The target was the FAD assembly factor SdhE from Gammaproteobacteria.

Target sequence: MSSSESKEDRKRRLTWQCRRGIKEIEVLIVPFFEKHFDSLSLDEQNNFEEFLKEQDADIFEWFTMRVKPTDPLMAAMVDVILSRMAPGL

Starting antibody Fv, numbered sequentially along each chain: VH: EVQLQQSGAELVKPGASVKLSCKASGYTFTNYPMHWVKQRPGRGLEWIGRIDPLDGDTKYNLKFKSKATLTVDKPSSTAYMQLSSLTSEDSAVYYCARASFYSSPGGVYWGQGTTLTVSS VL: QAVVTQESALTTSPGETVTLTCRSSTGAEAIVINPNWVQEKPRHLFTGLIGGTNERFPGVPARFSGSLIGNKAALTITGAQTEDEAIYFCALWDLRLMVFGGGTKLTVL

In silico complex, binder last:
């Protein structure tokens, strides 16, 4: 039934969920959401929403590449975020 | 499997322009920036720039900013690099590349290279 | 700003084990999590060897392996063969940056 949520309501909810207790991950997550979320496929948008449910400490270890995500969907999402938001080559 | 298929060798005259292509397959094209690299004989690799296929955002090595123009065509999953005002210094092999950090297989995927020869 | 340093040249013999290294110059505590190794053979034949710490690309012989040794990435060829004569480039992640090294020319005599 949550699939009946409007696009605007989803964006408002996800905007709040992008705020994190660890600034180092927030500075990648918030700009990624603002710039790229609308251009993601529905499946990728859903995967991003699942990614936001992960703990700040785990996301921090993934973004700093200390621990690889064990879930392939999380690994894919982290990979996309880093590729776009981290400094380039 | 990720593949980057580049266009064939080019022989062009000085002053002309050329457009090189790089067709991607095996991944979601719009999720990863495409990088371009120049290699001349006896020299290392030179980074030219990259384009984000999602929104067309580009970044260039300052050395190449007036030489190269990067574009994409999303429906065909193809990245392009146009080189203008060609000189003999532009004779090189040009590669497209896609970086990946966690997806399996990880690493940098390279195209096979396109040889450009600028000759009178 | 980061500089990635590789040996400029190494020589080995068929059947020997050789290790190529790759190091970031920007910090003693730099952590290399996902090194990437690429082989260049004559006529500009670039072949991806290893992505991540030790993930071989399809078709790469098992004699190639990757590892992390302290602040260095290492590519080890166990039982080198004459066709392994090539230039080997690495790329290192230094937290938020990926930087290529200058390449190591491996000679197999």
């Amino acid at each position: 039934m949550s699939s009946s949520e409007s696009k605007e309501d989803r964006k408002r909810r996800l905007t709040w969920q992008c705020r994190r207790g660890i600034k180092e991950i927030e500075v990648l997550i918030v700009p990624f959401f603002e710039k790229h979320f609308d251009s993601l496929s529905l499946d990728e948008q859903n995967n991003f929403e699942e990614f936001l449910k992960e703990q700040d400490a785990d996301i921090f270890e993934w973004f700093t590449m200390r621990v690889k995500p064990t879930d392939p969907l999380m690994a894919a999402m982290v990979d996309v975020i880093l590729s776009r938001m981290a400094p380039g080559l | 499997e990720v593949q980057l298929q580049q266009s064939g060798a080019e022989l062009v005259k000085p002053g002309a322009s050329v457009k090189l292509s790089c067709k991607a397959s095996g991944y979601t094209f719009t999720n990863y920036p495409m990088h371009w690299v120049k290699q001349r004989p006896g020299r290392g690799l030179e980074w030219i720039g990259r384009i984000d296929p999602l929104d067309g955002d580009t970044k260039y090595n300052l050395k190449f900013k007036s030489k190269a123009t990067l574009t994409v065509d999303k429906p065909s999953s193809t990245a392009y690099m146009q080189l203008s005002s060609l000189t003999s210094e532009d004779s090189a092999v040009y590669y497209c590349a896609r970086a990946s950090f966690y997806s399996s297989p990880g690493g940098v995927y390279w195209g096979q290279g396109t040889t450009l020869t600028v000759s009178s | 700003q980061a500089v990635v340093t590789q040996e400029s040249a190494l020589t080995t013999s068929p059947g020997e084990t050789v290790t190529l290294t790759c190091r970031s110059s920007t910090g003693a505590e730099a952590i290399v999590i996902n090194p990437n190794w690429v082989q260049e053979k004559p006529r500009h034949l670039f072949t991806g060897l290893i992505g991540g710490t030790n993930e071989r690309f399809p078709g790469v012989p098992a004699r190639f392996s990757g590892s992390l040794i302290g602040n260095k990435a290492a590519l080890t060829i166990t039982g080198a063969q004459t066709e392994d004569e090539a230039i080997y480039f690495c790329a290192l992640w230094d937290l938020r940056l990926m930087v290529f090294g200058g390449g190591t020319k491996l000679t197999v005599l």

All structures and outcomes here were computed, and none rests on a binding measurement.

## Variant 1: heavy-chain D55->K

With D55->K in CDR-H2, the binder was predicted to bind just as before. The aspartate had only grazed target K35 and H36. The lysine hydrogen-bonded to the K35 backbone, while light-chain L95 lost its packing on target T64. The mutation was not kept.

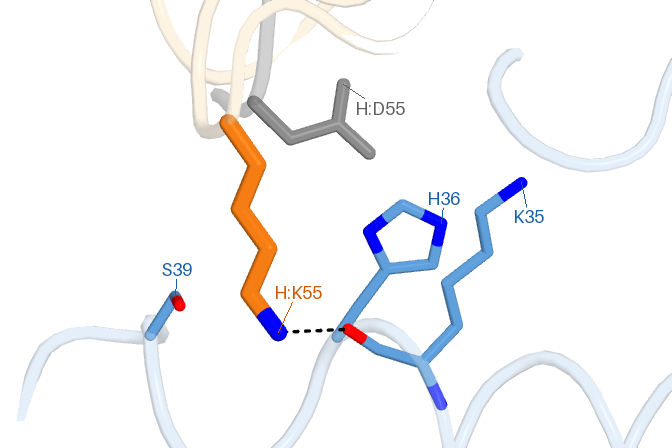
Heavy-chain D55->K near target K35, H36 and S39, with the old side chain gray, the new one orange and target residues blue. These views use one predicted model apiece and draw its polar contacts as dashes; the discussion ignores those that don't recur across predictions.

## Variant 2: heavy-chain L54->Q

L54->Q in CDR-H2 was predicted to preserve the affinity of the parent sequence. Leucine had packed against target H36 and S39, whereas the polar glutamine reached only S39. The H36 contact therefore appeared dispensable. The parent sequence was unchanged.

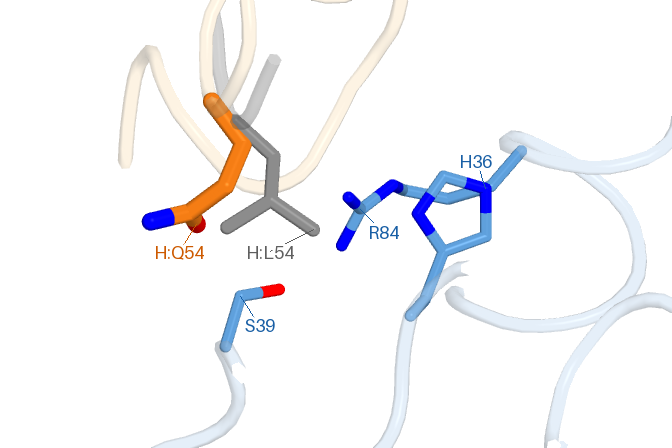
Heavy-chain L54->Q with target H36, S39 and R84.

## Variant 3: light-chain M98->R

Carrying M98->R in CDR-L3, the binder was expected to attach far more firmly. Methionine had packed on L89, the last residue of the target sequence. Arginine kept that packing and added a backbone-to-backbone hydrogen bond, and heavy-chain Y102 gained a bond to the target V67 backbone. A long, positive side chain may suit the negatively charged chain end, although no salt bridge was seen. This variant became the parent sequence.

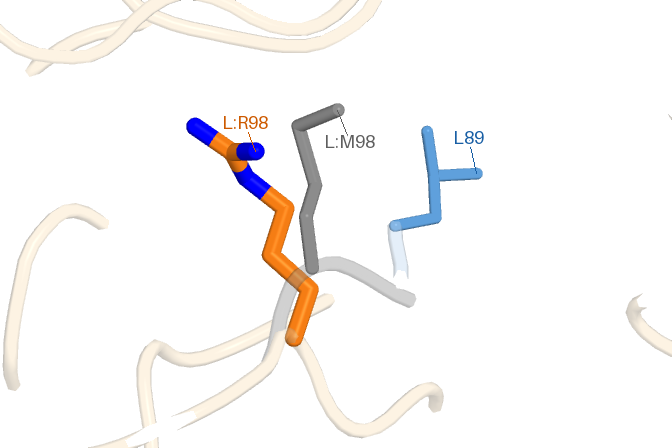
Light-chain M98->R beside target L89.

## Variant 4: light-chain I33->F

Relative to the parent sequence, I33->F in CDR-L1 seemed to leave predicted complex formation unaffected. Isoleucine had rested on target M65 and R66, and phenylalanine retained only R66. Other binder residues also covered M65, which may have made the loss tolerable. The mutation was not adopted.

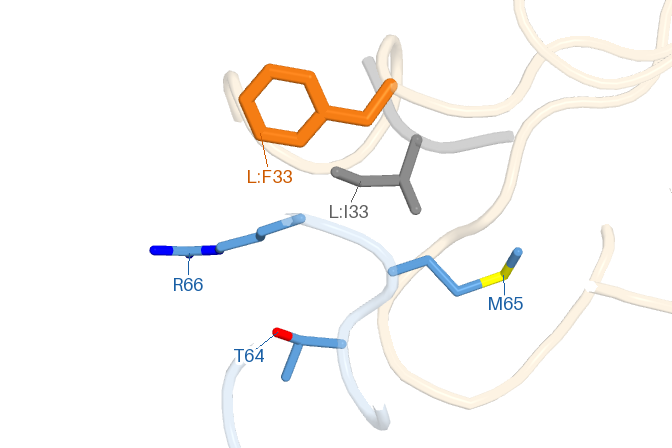
Light-chain I33->F with target T64, M65 and R66.

## Variant 5: heavy-chain H35->D

With H35->D applied in CDR-H1, predicted binding was greatly reduced. Histidine had packed on target L89. Aspartate still did so and hydrogen-bonded to its backbone, but heavy-chain A97 lost L89 and light-chain I33 lost target M65. New bonds from heavy-chain R50 did not compensate. A negative charge beside a leucine and the target's C-terminus was probably costly, and H35 stayed.

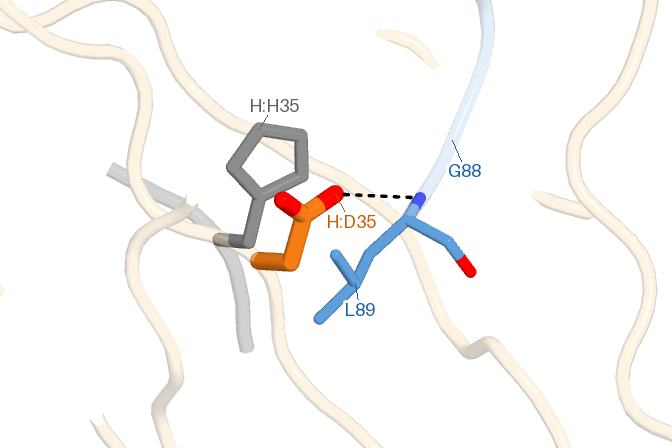
Heavy-chain H35->D next to target G88 and L89.

## Variant 6: light-chain E29->D

E29->D in CDR-L1 did essentially nothing to modelled binding. Glutamate had only brushed target R66, and the shorter aspartate made no persistent contact, so there was apparently little to lose. The parent sequence was retained.

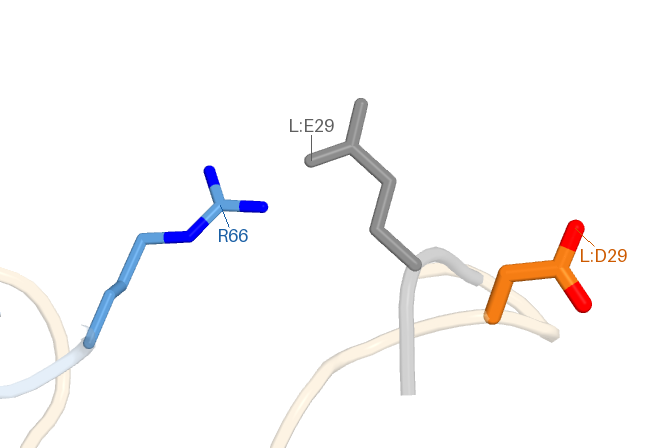
Light-chain E29->D near target R66.

## Variant 7: heavy-chain Y102->F

With Y102->F in CDR-H3, the binder was expected to bind about as avidly as the parent sequence. Tyrosine had hydrogen-bonded to the backbones of target W62 and V67. Phenylalanine lost both bonds but still packed among W62, M65, K68, P69 and V78, added packing on V67, and kept the backbone bond to D79. The ring appeared sufficient in this background, but the mutation was not carried forward.

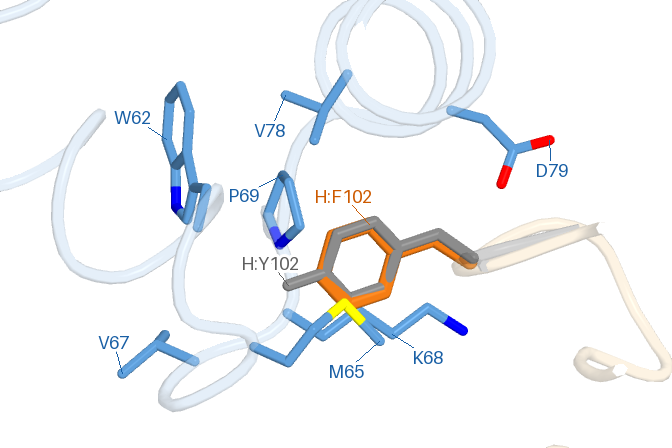
Heavy-chain Y102->F among target W62, M65, V67, K68, P69, V78 and D79.

## Variant 8: heavy-chain P33->D

P33->D in CDR-H1 was predicted to reduce affinity sharply. Proline had packed on target S83 and R84, and aspartate replaced this with a salt bridge to R84. Meanwhile, heavy-chain D57 lost its salt bridge to target K35, and heavy-chain Y102 its bond to V67. The new charge pair presumably could not repay these losses or the removal of a rigid, nonpolar ring. P33 was kept.

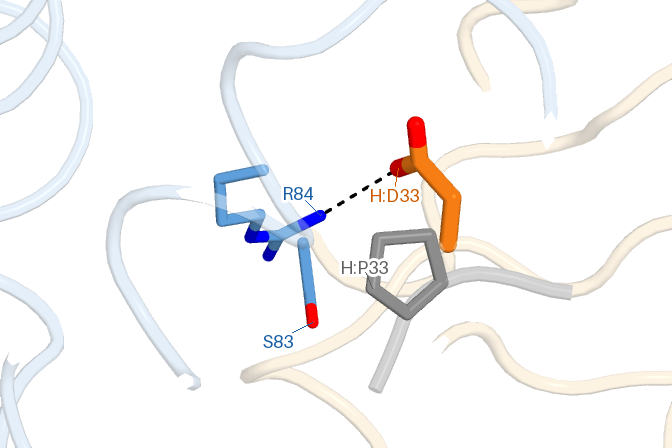
Heavy-chain P33->D with target S83 and R84.

## Variant 9: light-chain R98->Y

Carrying R98->Y, the binder was predicted to attach much less firmly. Tyrosine packed on target L89 but lacked the backbone hydrogen bond seen with arginine. Heavy-chain A97 also lost L89, and light-chain W93 exchanged target M65 for A86. Methionine and tyrosine both offered packing alone, which suggested that arginine's charge or the backbone geometry it allowed mattered. R98 remained.

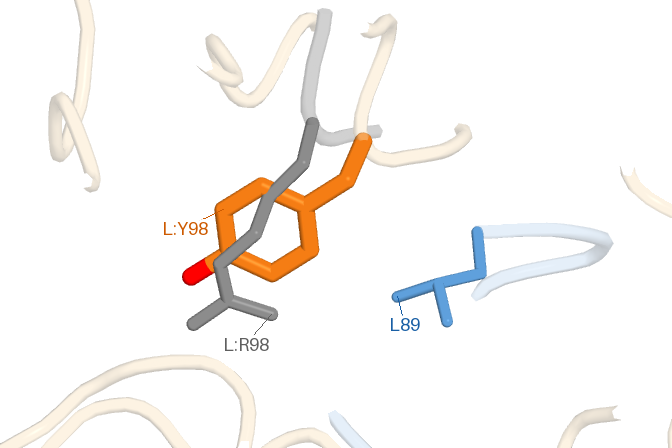
Light-chain R98->Y beside target L89.

## Variant 10: light-chain L95->M

L95->M in CDR-L3 appeared to leave computed complex formation unchanged. Leucine had made only marginal contact with target F63 and T64, whereas the flexible methionine packed on both and on E24 and F60. The contacts did not explain why this broader packing brought no gain. The mutation was set aside.

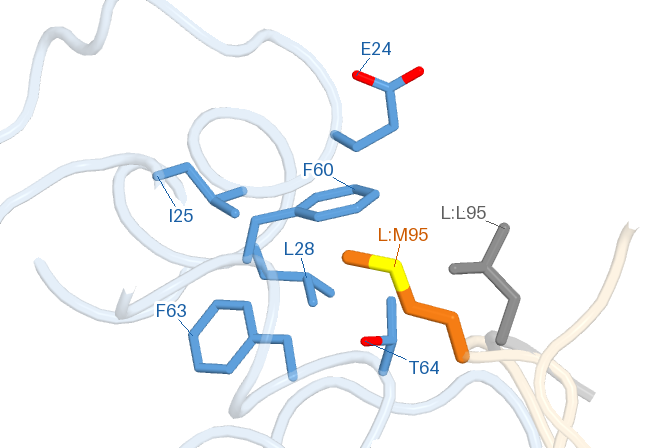
Light-chain L95->M with target E24, I25, L28, F60, F63 and T64.

## Variant 11: heavy-chain A97->R

With A97->R at the base of CDR-H3, modelled binding was strongly reduced. Both residues packed on target L89, and heavy-chain H35 gained a bond to its backbone. However, heavy-chain V108 lost L89, and light-chain I33 and W93 lost target M65. The large, charged side chain probably crowded the pocket holding L89, and alanine was retained.

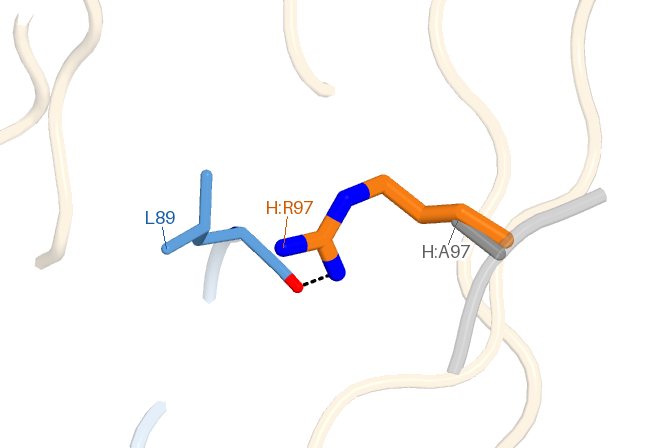
Heavy-chain A97->R beside target L89.

## Variant 12: heavy-chain A99->F

A99->F in CDR-H3 greatly weakened predicted binding. Alanine had lightly touched target S83 and L89, while phenylalanine merely skimmed S83. Heavy-chain A97 and V108 both lost L89, suggesting that the bulky ring displaced the target's tail. A new salt bridge from light-chain E55 to target K68 did not offset this, and the parent sequence stood.

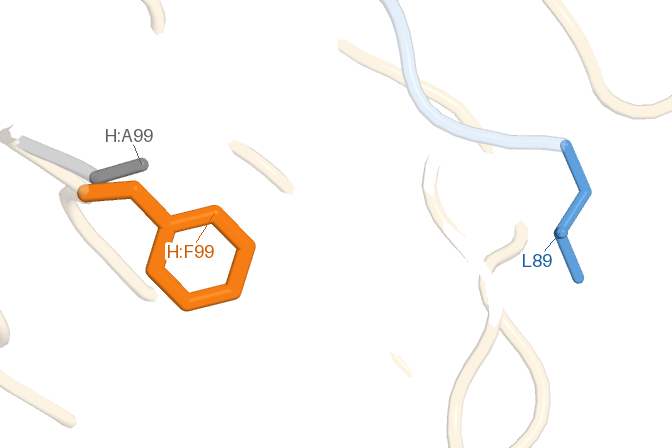
Heavy-chain A99->F near target L89.

## Variant 13: heavy-chain Y32->A

With Y32->A in CDR-H1, the binder was predicted to bind far less avidly. Tyrosine had hydrogen-bonded to target D79 and packed on S83, whereas alanine scarcely reached R84. The D79 bond of heavy-chain S103 also disappeared, although heavy-chain S100 formed one. The ring likely supported the fit against this target helix, and Y32 was kept.

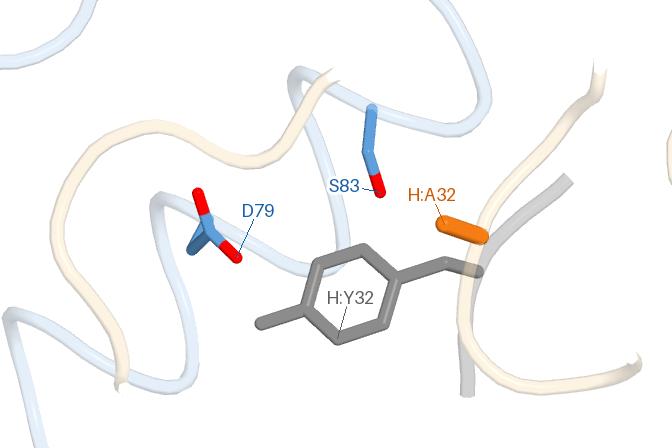
Heavy-chain Y32->A with target D79 and S83.

## Variant 14: heavy-chain S100->P

S100->P in CDR-H3 was predicted to reduce affinity. Serine had sat at the edge of contact with target D79. With proline, the binder shifted on the target and the residue only grazed G88. Heavy-chain Y32 lost target D79 and S83, and heavy-chain T30 lost its bond to R84. Proline's constrained backbone may have reshaped the loop. The variant was dropped.

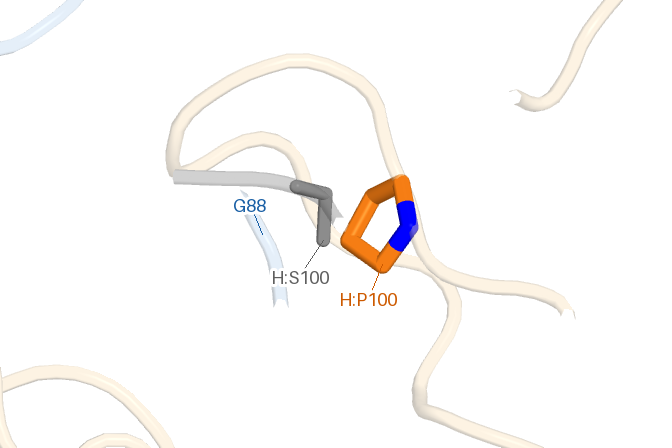
Heavy-chain S100->P near target G88, with the old binder laid onto the new pose.

## Variant 15: heavy-chain S100->T

Carrying S100->T, the binder was expected to attach more firmly. Unlike serine in the parent sequence, threonine hydrogen-bonded to target D79, perhaps because its branched side chain held the hydroxyl in place. Heavy-chain Y32 gave up its own D79 bond and, with N31, packed on target R84. Heavy-chain H35 gained target G88, while heavy-chain T30 lost its R84 bond and P33 its S83 contact. This variant became the parent sequence.

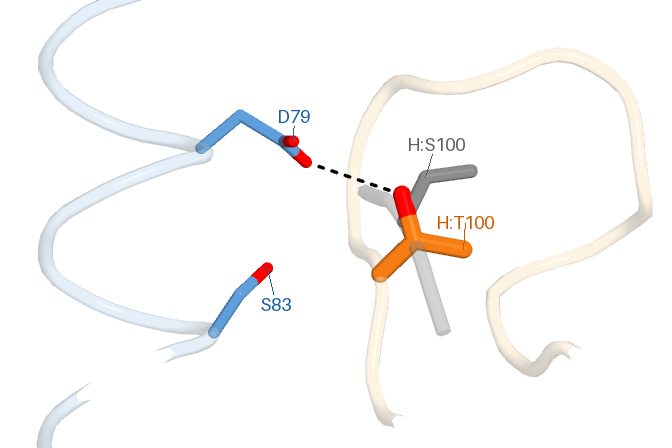
Heavy-chain S100->T with target D79 and S83.

## Variant 16: heavy-chain Y102->F

Relative to the new parent sequence, Y102->F seemed to disfavor modelled complex formation. Phenylalanine kept most of the ring packing but lost the hydrogen bond to the target W62 backbone. The heavy-chain contacts of N31 and Y32 with target R84, and of H35 with G88, also vanished. Since this mutation had been neutral earlier, the hydroxyl's value apparently depended on the arrangement that came with T100. Tyrosine stayed.

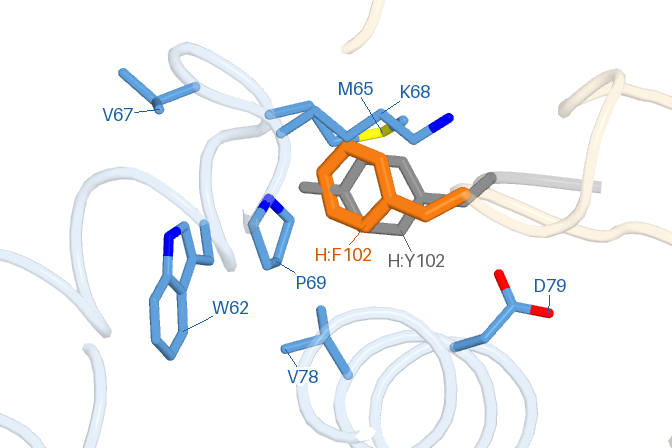
Heavy-chain Y102->F among target W62, M65, V67, K68, P69, V78 and D79.

## Variant 17: heavy-chain N31->S

With N31->S applied in CDR-H1, predicted binding was reduced. Asparagine had packed on target R84, whereas the smaller serine made a backbone hydrogen bond to it. Light-chain L95 also lost target F60. Side-chain packing on R84 may have been worth more than the bond, and N31 was retained.

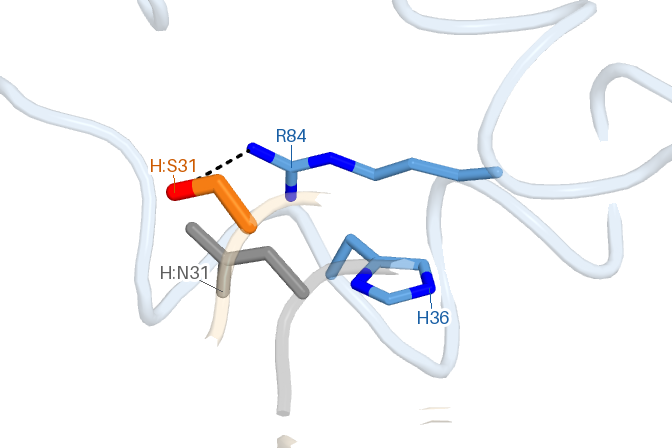
Heavy-chain N31->S with target H36 and R84.

## Variant 18: heavy-chain F101->Y

F101->Y in CDR-H3 lowered computed affinity. Both rings packed on target M65, L82 and S83 and kept the backbone bond to D79, so the direct contacts did not explain the result. The added hydroxyl found no target partner and may have fitted poorly in this largely nonpolar site. Heavy-chain N31 and Y32 lost target R84, and the mutation was not kept.

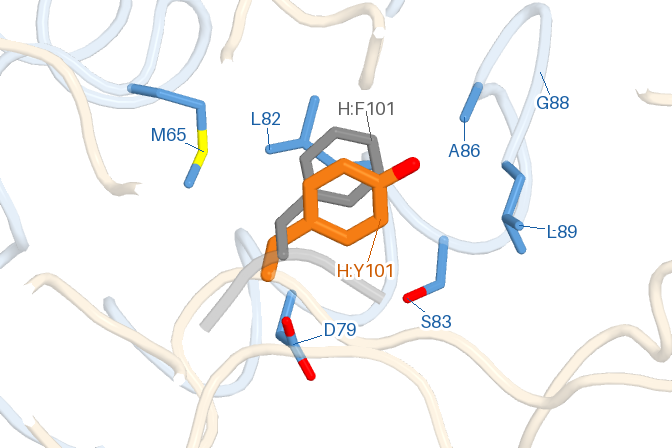
Heavy-chain F101->Y among target M65, D79, L82, S83, A86, G88 and L89.

## Final design and target preferences

The best design combined light-chain M98->R / heavy-chain S100->T. It was predicted to bind far better than the starting Fv, with a confidently modelled interface.

Final sequence: VH: EVQLQQSGAELVKPGASVKLSCKASGYTFTNYPMHWVKQRPGRGLEWIGRIDPLDGDTKYNLKFKSKATLTVDKPSSTAYMQLSSLTSEDSAVYYCARATFYSSPGGVYWGQGTTLTVSS VL: QAVVTQESALTTSPGETVTLTCRSSTGAEAIVINPNWVQEKPRHLFTGLIGGTNERFPGVPARFSGSLIGNKAALTITGAQTEDEAIYFCALWDLRLRVFGGGTKLTVL

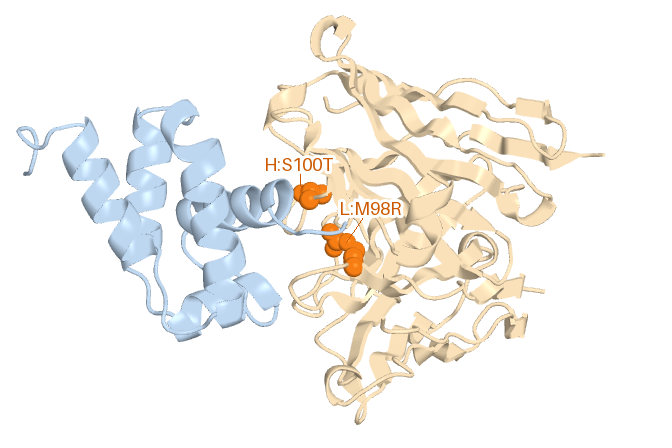
The final complex, with the target pale blue, the binder pale orange and side chains differing from the start as orange spheres.

The predictions favored a binder that gripped both the target's C-terminal tail and the surface running from M65 to the D79–R84 helix. Around target L89, they favored arginine at light-chain 98, histidine at heavy-chain 35 and small residues at heavy-chain 97 and 99. Along the helix, they favored heavy-chain T100 as a hydrogen-bond donor to target D79, with heavy-chain N31, Y32 and P33 packed against S83 and R84. Beside target M65, heavy-chain 101 was best left as phenylalanine, and heavy-chain 102 as tyrosine once T100 was present.

The predictions disfavored bulky or acidic substitutions around target L89, aspartate at heavy-chain 33, smaller residues at heavy-chain 31 and 32, and proline at heavy-chain 100. Heavy-chain 54 and 55 and light-chain 29, 33 and 95 tolerated the mutations tried without benefit. A new hydrogen bond or salt bridge did not ensure a predicted gain, particularly when neighboring contacts were lost.